The target was a CHAT domain-containing protein from Micromonospora radicis, possibly a single domain of it.

Target sequence: MAGVDVDFVLLARLLKGTDHPPTLLVLNACDSYEGAETLLDVVPVVVAMVDEISDAAAKAFVIKFYAAIASGQSLASALAQGQAASEFLTGEGNTPEVLTQPGLRSEDVLLVTAPPS

The starting design was a minibinder of 92 residues: MKNLSKKERENMIDMMAEAADAVLKQFLRYKKAGMDEEIILPQYQRLAISIFQSLGIPVGGKEAKEEMKPFKDKLDYTDEEFDRLFAVFDEL

Structure prediction before any mutation:
Amino acid sequence: MAGVDVDFVLLARLLKGTDHPPTLLVLNACDSYEGAETLLDVVPVVVAMVDEISDAAAKAFVIKFYAAIASGQSLASALAQGQAASEFLTGEGNTPEVLTQPGLRSEDVLLVTAPPS
Amino acid sequence: MKNLSKKERENMIDMMAEAADAVLKQFLRYKKAGMDEEIILPQYQRLAISIFQSLGIPVGGKEAKEEMKPFKDKLDYTDEEFDRLFAVFDEL
């Protein structure tokens, strides 16, 4: 099944059918912005690429983004750090964007909530 | 909607495996620092599952590694790619 088209409608249906749909989905394939709107029906947070992105920039983004999330930082802070890594490496810092369902503010979203005080 | 070449798929898996490694390292850091594992473990499991769901693996719950094994061949993962991506579940 290598090289199969990503059908965002089918993916949304598959995720909706799970017992524990994800809180966050990262679409690091090029030109994934339109699929993100379809996926927001089932996933509260989607990171997508609004343009073509080089492999180096996408890698720098996802590594820094997830490290920040895992350390208890907000979605907004993690996005900014991932964007900074991509900008520093290739100048593509504005290509990754985060989309949220209505009523979520990215500065208020914590996927890891219990860091040491 | 574009098809992923074999090379593009391999690159995407490598990126997400490094993301999963970063998540695991932070979990182990907090665990070693004495954070209550019953509070943090489910959060890190969800992050790891989210990473693999971003690769098109429809998994959920505590059985994520066991549920993902049938999809290894469906997504054309090698044994090394599968083990690298799912190593986080050996620590969780």

The site combined a helix, a strand and nearby loops of the target. The binder's first helix lay along the target helix running from Asp55 to Ser71. Its second helix reached the target's Leu15 and Pro22, the exposed backbone of the strand from Leu24 to Val26, and Tyr66, Ile69 and Ala70. Both binder helices and the loop between them also met the target loop from Leu111 to Pro115.

All structures and binding outcomes here were computed predictions, with no affinity measurements to support them. Each trial was compared with the working design, the best one found up to that point.

## Trial 1: position 26

The edit put asparagine in place of Gln26, a first-helix residue that rested against the target's Ala70 and Ser71. It was expected to help, and the variant became the working design. Asparagine kept the same partners while offering an amide on a shorter side chain. Its lower flexibility may have suited this spot, though the contacts alone did not explain the gain.

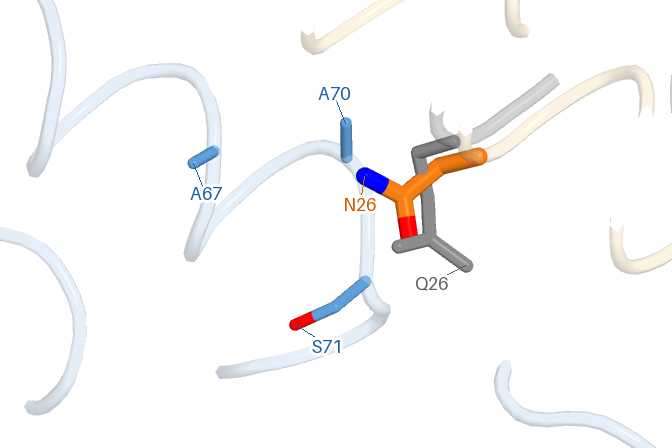
Asparagine in place of Gln26 near the target's Ala67, Ala70 and Ser71, with the old side chain gray, the new one orange and target residues blue. Here and below, any dashes link polar atoms that lie close in one sampled model; the text follows the consensus of the predictions, so the two can differ.

## Trial 2: positions 46 and 47

The second helix received lysine in place of Arg46 and phenylalanine in place of Leu47. The arginine had grazed the target's Pro21 and Thr23, while the leucine had nestled against Tyr66, Ile69 and Ala70. This variant was expected to be a far weaker binder and was dropped. No reliable pose emerged. A rigid ring may have been too bulky for the leucine's space, but the edits were not tested separately.

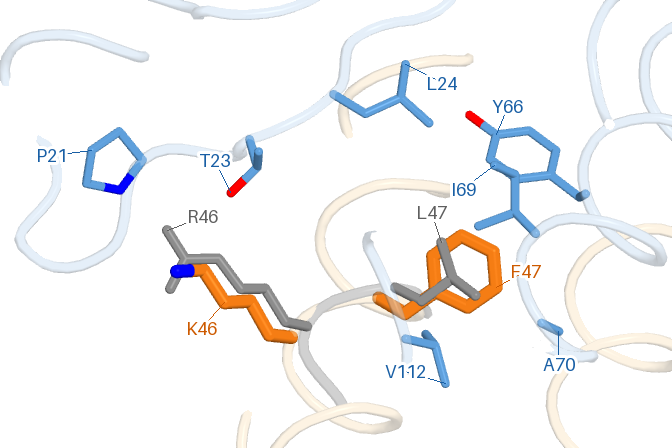
Lysine in place of Arg46 and phenylalanine in place of Leu47, with the target's Pro21, Thr23, Tyr66, Ile69 and Ala70.

## Trial 3: position 91

This trial put leucine in place of Glu91, which sat in the fourth helix and had no lasting contact with the target. Predicted binding was about the same, so the working design stood. Leucine made no steady contact either, which probably explained why removing the charge mattered little.

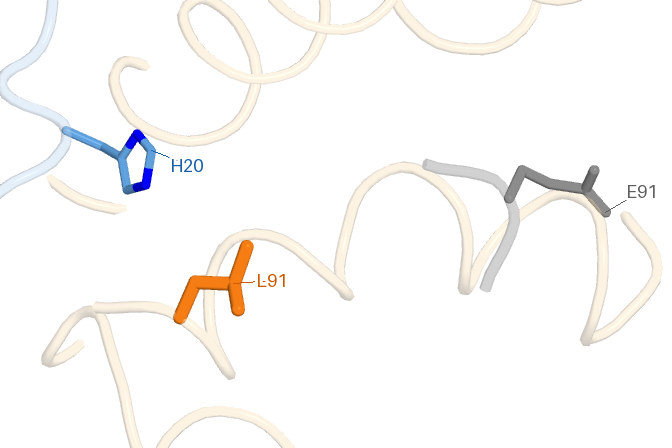
Leucine in place of Glu91, with the target's His20 and the old binder laid onto the new pose.

## Trial 4: positions 26 and 44

The edits were glutamine in place of Asn26 and histidine in place of Tyr44. Asn26 had touched the target's Ala70 and Ser71; Tyr44, in the second helix, had hydrogen-bonded to the backbone of Ala70 and leaned on Ala70 and Val112. The pair was expected to hurt and was discarded. Both new residues kept the old contacts. Because the glutamine undid the first trial's gain, the loss could not be pinned on histidine.

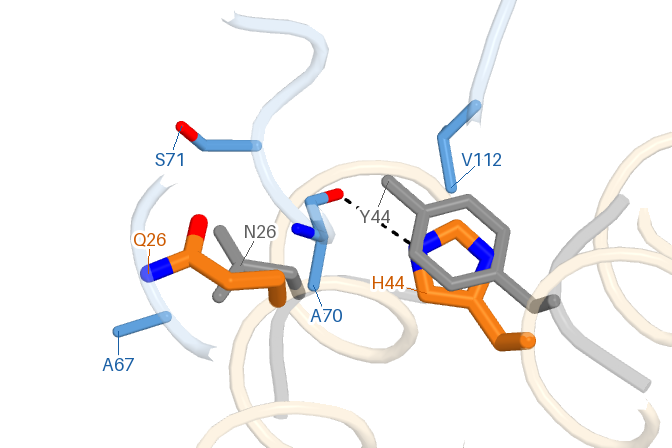
Glutamine in place of Asn26 and histidine in place of Tyr44, beside the target's Ala70, Ser71 and Val112.

## Trial 5: positions 18 and 30

The first helix took isoleucine in place of Glu18 and methionine in place of Tyr30. Glu18 had formed a salt bridge with the target's Lys59 and touched Ile63. Tyr30 had hydrogen-bonded to the target's Ser71 backbone and lain against Ser71 and Pro115. Little change in binding was expected, and neither edit was kept. The salt bridge and hydrogen bond vanished while the packing remained, suggesting that these polar links added little or that nonpolar contact made up for them.

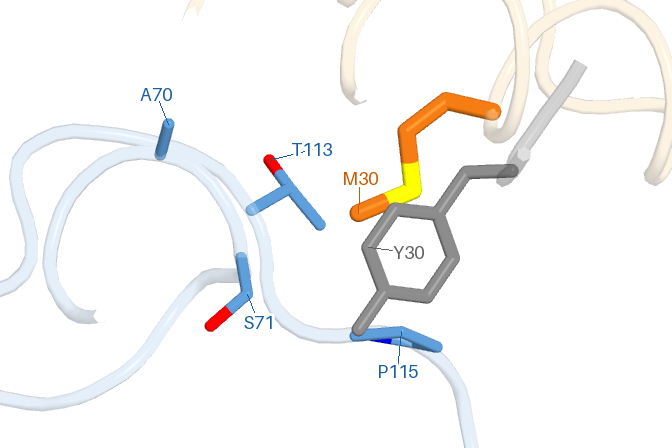
Methionine in place of Tyr30, near the target's Ser71 and Pro115.

## Trial 6: positions 18 and 30

Here the edits were phenylalanine in place of Glu18 and phenylalanine in place of Tyr30, whose target partners had been Lys59 and Ile63, and Ser71 and Pro115, respectively. The variant was expected to bind about as well as the working design, which stayed. The rings preserved the packing on Ile63, Ser71 and Pro115 without the polar links. Both positions therefore seemed tolerant of nonpolar replacements.

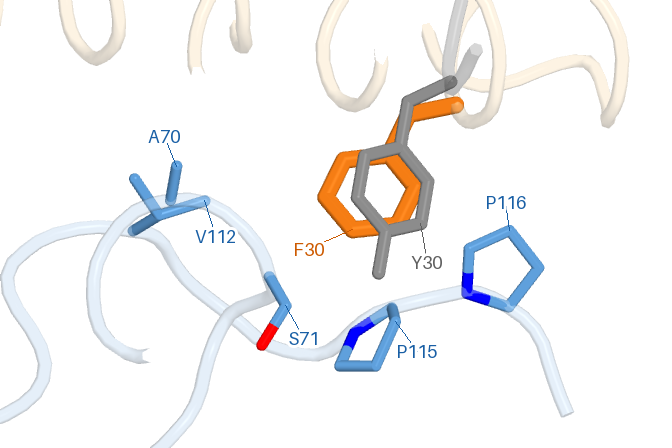
Phenylalanine in place of Tyr30, near the target's Ser71 and Pro115.

## Trial 7: positions 17 and 53

This variant carried isoleucine in place of Ala17 and phenylalanine in place of Gln53. Ala17 had made no steady target contact, whereas Gln53, in the second helix, had touched the target's Leu15 and Pro22. A stronger binder was expected, and both edits entered the working design.

Phe53 retained those partners and also reached the target's Leu14 and Thr18, while Ile17 stayed clear of the target. An aromatic ring plausibly covered this largely nonpolar patch better than an amide, although no trial isolated it. The gain came despite the loss of the salt bridge from the binder's Glu18.

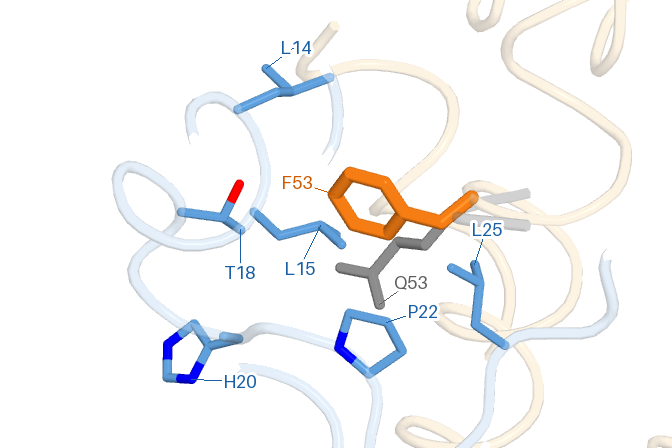
Phenylalanine in place of Gln53, among the target's Leu14, Leu15, Thr18 and Pro22.

## Trial 8: positions 23 and 57

The edits put lysine in place of Val23 and alanine in place of Ile57. The old residues had only brushed the target, at Ala70 and Leu14 respectively. Together the edits were expected to hurt badly, and they were rejected. The variant had no dependable pose. Such light contacts did not explain so large a loss; perhaps these nonpolar residues supported the binder's own fold.

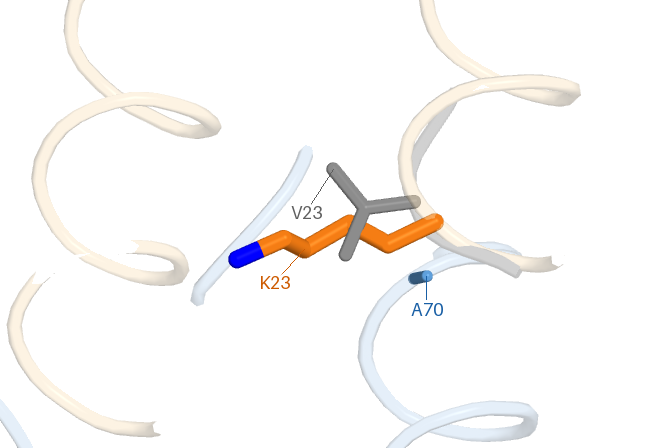
Lysine in place of Val23, near the target's Ala70.

## Trial 9: positions 26 and 44

This trial paired glutamate in place of Asn26 with phenylalanine in place of Tyr44. Both old residues had touched the target's Ala70, with Asn26 also meeting Ser71, and Tyr44 meeting Val112 and hydrogen-bonding to the Ala70 backbone. The pair was expected neither to help nor to hurt, and was not adopted. All this packing survived, but phenylalanine had no hydroxyl for the hydrogen bond. That bond appeared dispensable, unless glutamate offset its loss.

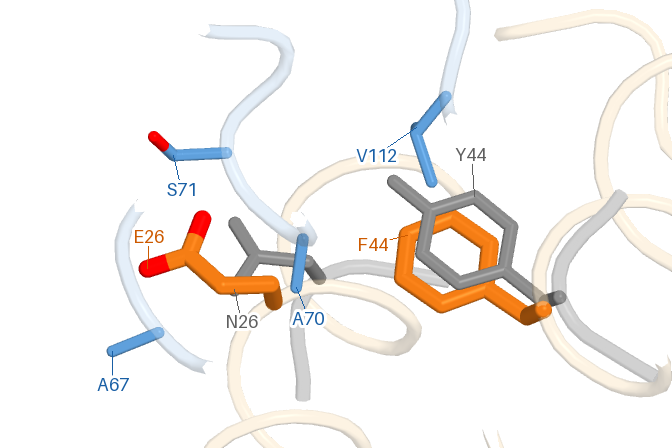
Glutamate in place of Asn26 and phenylalanine in place of Tyr44, beside the target's Ala70, Ser71 and Val112.

## Trial 10: positions 12 and 91

The binder received isoleucine in place of Met12 and leucine in place of Glu91. Met12, in the first helix, had skimmed the target's Asn28, and Glu91 had no steady partner. The result was expected to be a stronger binder, so both edits were carried forward.

Ile12 likewise only skimmed Asn28, but nearby the binder's Asn11 and Met15 gained packing on the target's Asp55 and Ala58. Since Leu91 alone had changed little in an earlier design, Ile12 was the likelier contributor, perhaps by adjusting how the helix sat.

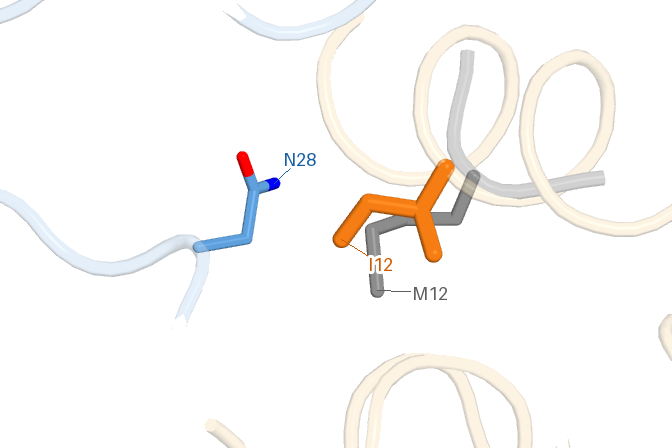
Isoleucine in place of Met12, near the target's Asn28.

## Trial 11: position 46

The edit was alanine in place of Arg46, which by now hydrogen-bonded to the backbone of the target's Pro21 and lay against Thr23. It was expected to hurt, and arginine stayed. Alanine made no lasting target contact. The likely reason was that a methyl group could neither reach this loop nor donate a hydrogen bond to its backbone.

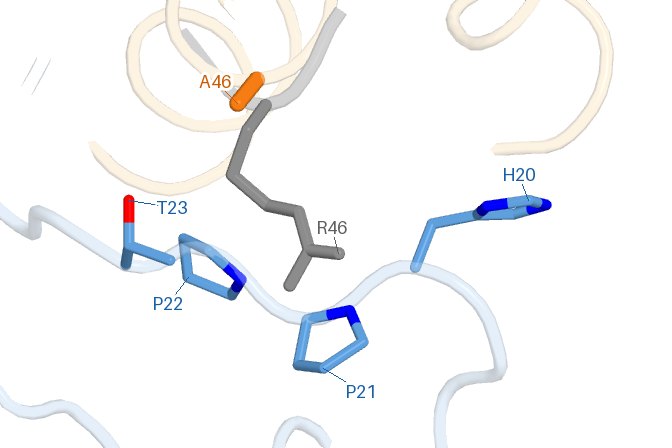
Alanine in place of Arg46, opposite the target's Pro21 and Thr23.

## Trial 12: positions 19 and 51

The edits were glycine in place of Ala19 and lysine in place of Ile51. From different helices, both old residues had pressed on the target's Tyr66. The variant was expected to be a much weaker binder and was set aside. Gly19 lost the contact, and Lys51 kept it but brought a charge to nonpolar packing. The binder's Asn11 also lost its hold on the target's Asp55 and Lys59. Either the charge or glycine's tendency to loosen a helix could have been responsible.

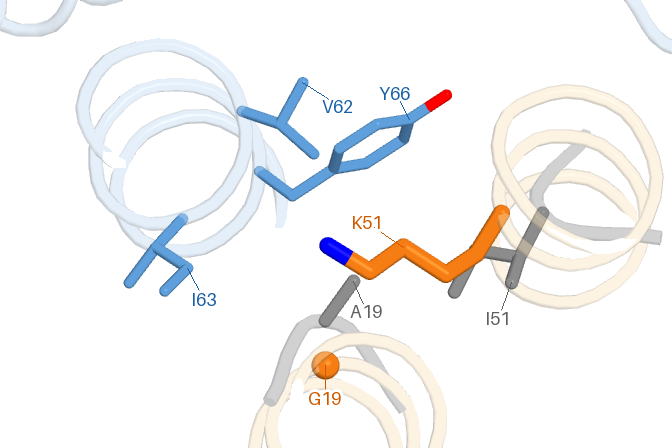
Glycine in place of Ala19 and lysine in place of Ile51, around the target's Tyr66.

## Trial 13: positions 35 and 40

This trial put phenylalanine in place of Met35 and histidine in place of Ile40. Met35, in the loop between the first two helices, had covered the target's Thr113, Ala114 and Pro115; Ile40 had grazed Thr113. A weaker binder was expected, and the working design was retained. His40 gained hydrogen bonds to Thr113, but Phe35 only just reached Pro115. Flexible methionine may have followed this loop better than a ring, with the new bonds failing to compensate.

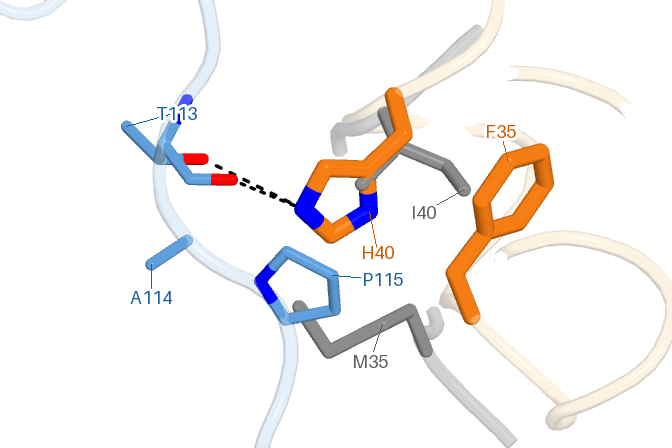
Phenylalanine in place of Met35 and histidine in place of Ile40, beside the target's Thr113, Ala114 and Pro115.

## Trial 14: position 26

The edit put valine in place of Asn26, the neighbor of the target's Ala70 and Ser71. This was expected to hurt, so asparagine remained. Valine kept Ala70 but lost Ser71, and the binder's Asn11 let go of the target's Asp55 and Lys59. A branched, nonpolar side chain probably matched the serine less well and may have disturbed the helix.

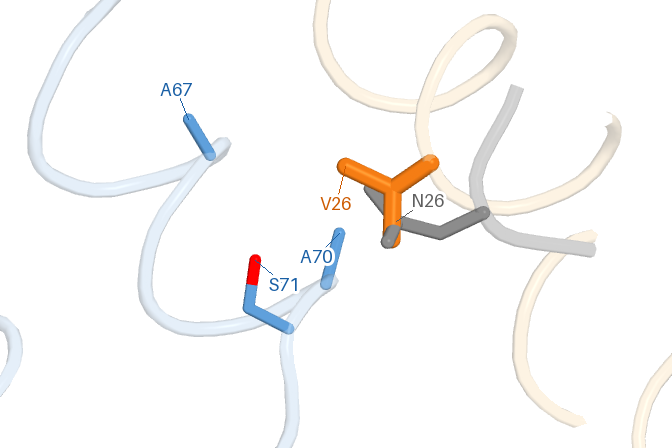
Valine in place of Asn26, near the target's Ala67, Ala70 and Ser71.

## Trial 15: positions 26 and 30

The first helix took leucine in place of Asn26 and glutamine in place of Tyr30. Asn26 had met the target's Ala70 and Ser71, while Tyr30 had bonded to the Ser71 backbone and rested on Ser71, Ala114 and Pro115. The variant was expected to be a weaker binder and was not kept. Its pose shifted: Leu26 added the target's Ala67, but Gln30 made only glancing contacts. Lost packing at position 30 was a plausible cause, as was a nonpolar residue at 26.

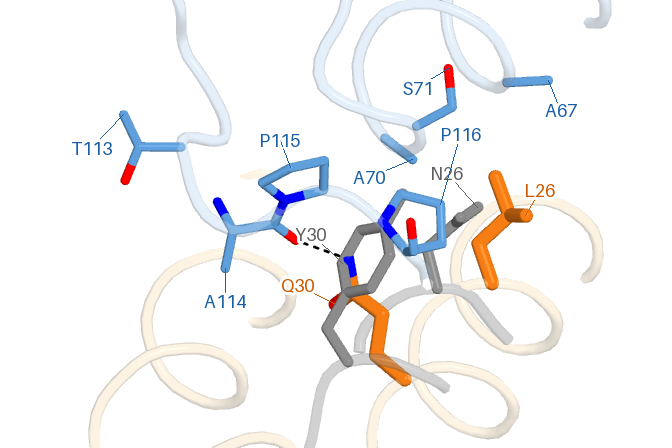
Leucine in place of Asn26 and glutamine in place of Tyr30, with the target's Ala67, Ala70, Ser71, Ala114 and Pro115.

## Trial 16: positions 1 and 50

The edits were tryptophan in place of Met1 and valine in place of Ser50. Met1 had lightly touched the target's Asp7. Ser50, in the second helix, had sat against the target's Leu24 and hydrogen-bonded to its backbone and to Tyr66. The pair was expected to hurt severely and was discarded. No trustworthy pose was found. Valine was the likelier cause, since it added bulk and lacked the hydroxyl, but tryptophan could not be excluded.

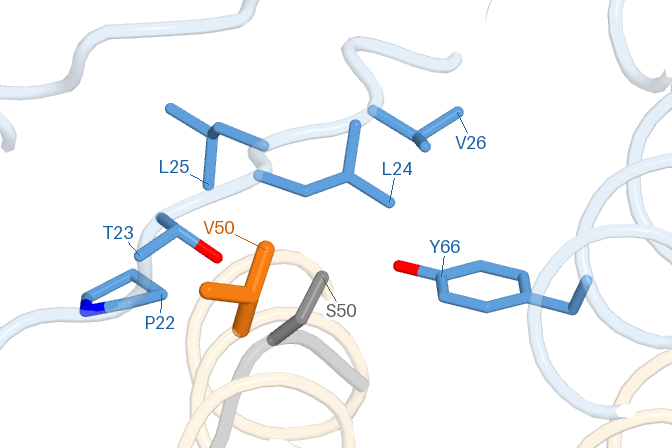
Valine in place of Ser50, near the target's Leu24 and Tyr66, with the variant laid onto the earlier design's pose.

## Trial 17: positions 47 and 50

This variant had methionine in place of Leu47 and threonine in place of Ser50. Leu47 had packed against the target's Ile69, Ala70, Leu111 and Val112, and Ser50 had bridged the Leu24 backbone and Tyr66. A far weaker binder was expected, leaving the working design unchanged.

The pose moved, and Met47 traded the target's Ala70 for Tyr66. Thr50 still touched Leu24 and Tyr66 but bonded to neither, despite its hydroxyl. As with valine, branching may have crowded a tight space, although methionine could have shared the blame.

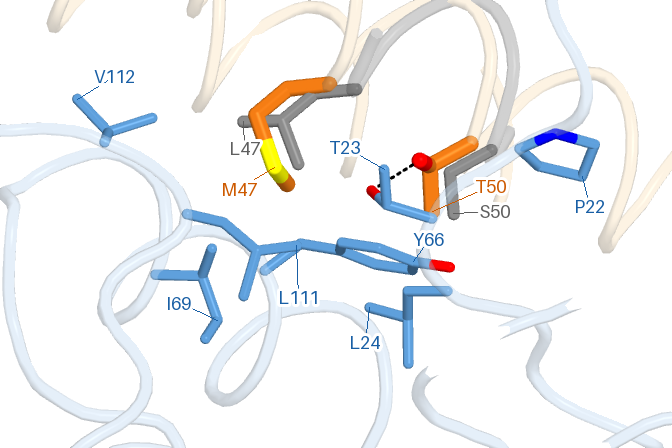
Methionine in place of Leu47 and threonine in place of Ser50, with the target's Leu24, Tyr66, Ile69, Leu111 and Val112.

## The final design and the target's preferences

The best design came from trial 10: MKNLSKKERENIIDMMIEAADAVLKNFLRYKKAGMDEEIILPQYQRLAISIFFSLGIPVGGKEAKEEMKPFKDKLDYTDEEFDRLFAVFDLL

It differed from the start by Ile12, Ile17, Asn26, Phe53 and Leu91. It was expected to be a far stronger binder, and its interface was predicted with confidence.

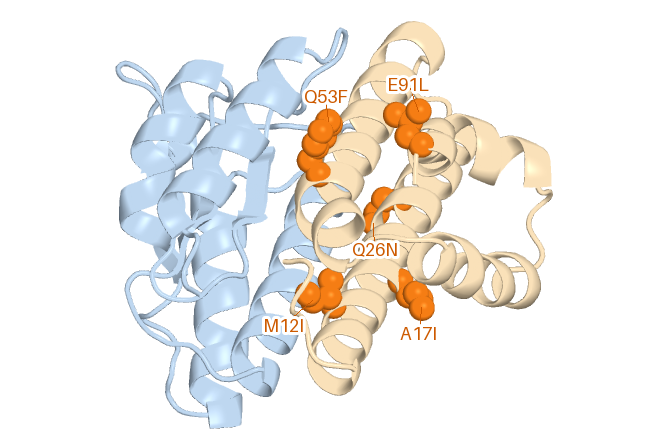
The final complex, with the target pale blue, the binder pale orange and the side chains that differ from the start as orange spheres.

The predictions favored a nonpolar center, with the binder's Ala19 and Ile51 on the target's Tyr66, and its Leu47 against Ile69, Ala70, Leu111 and Val112. Beside these they favored a small hydroxyl at binder position 50, an arginine at 46 reaching the target's Pro21 backbone, and probably an aromatic ring at 53 over the target's Leu15 and Pro22. The binder's Ser54 and Gln43 also bonded to the target's backbone, at Val26 and Thr113, but were never varied.

Toward the target's Ser71 and the loop around Pro115, the predictions favored asparagine at binder position 26, a sizable packing side chain at 30 and methionine at 35. The salt bridge from position 18 and the hydroxyls at 30 and 44 appeared optional.

The clearest things to avoid, each tested alone, were valine or glutamine at binder position 26 and alanine at 46. Paired edits also argued against branching at 50, replacing Leu47, glycine at 19, lysine at 23 or 51, and trimming Ile57, though the share of each in the predicted losses remained uncertain.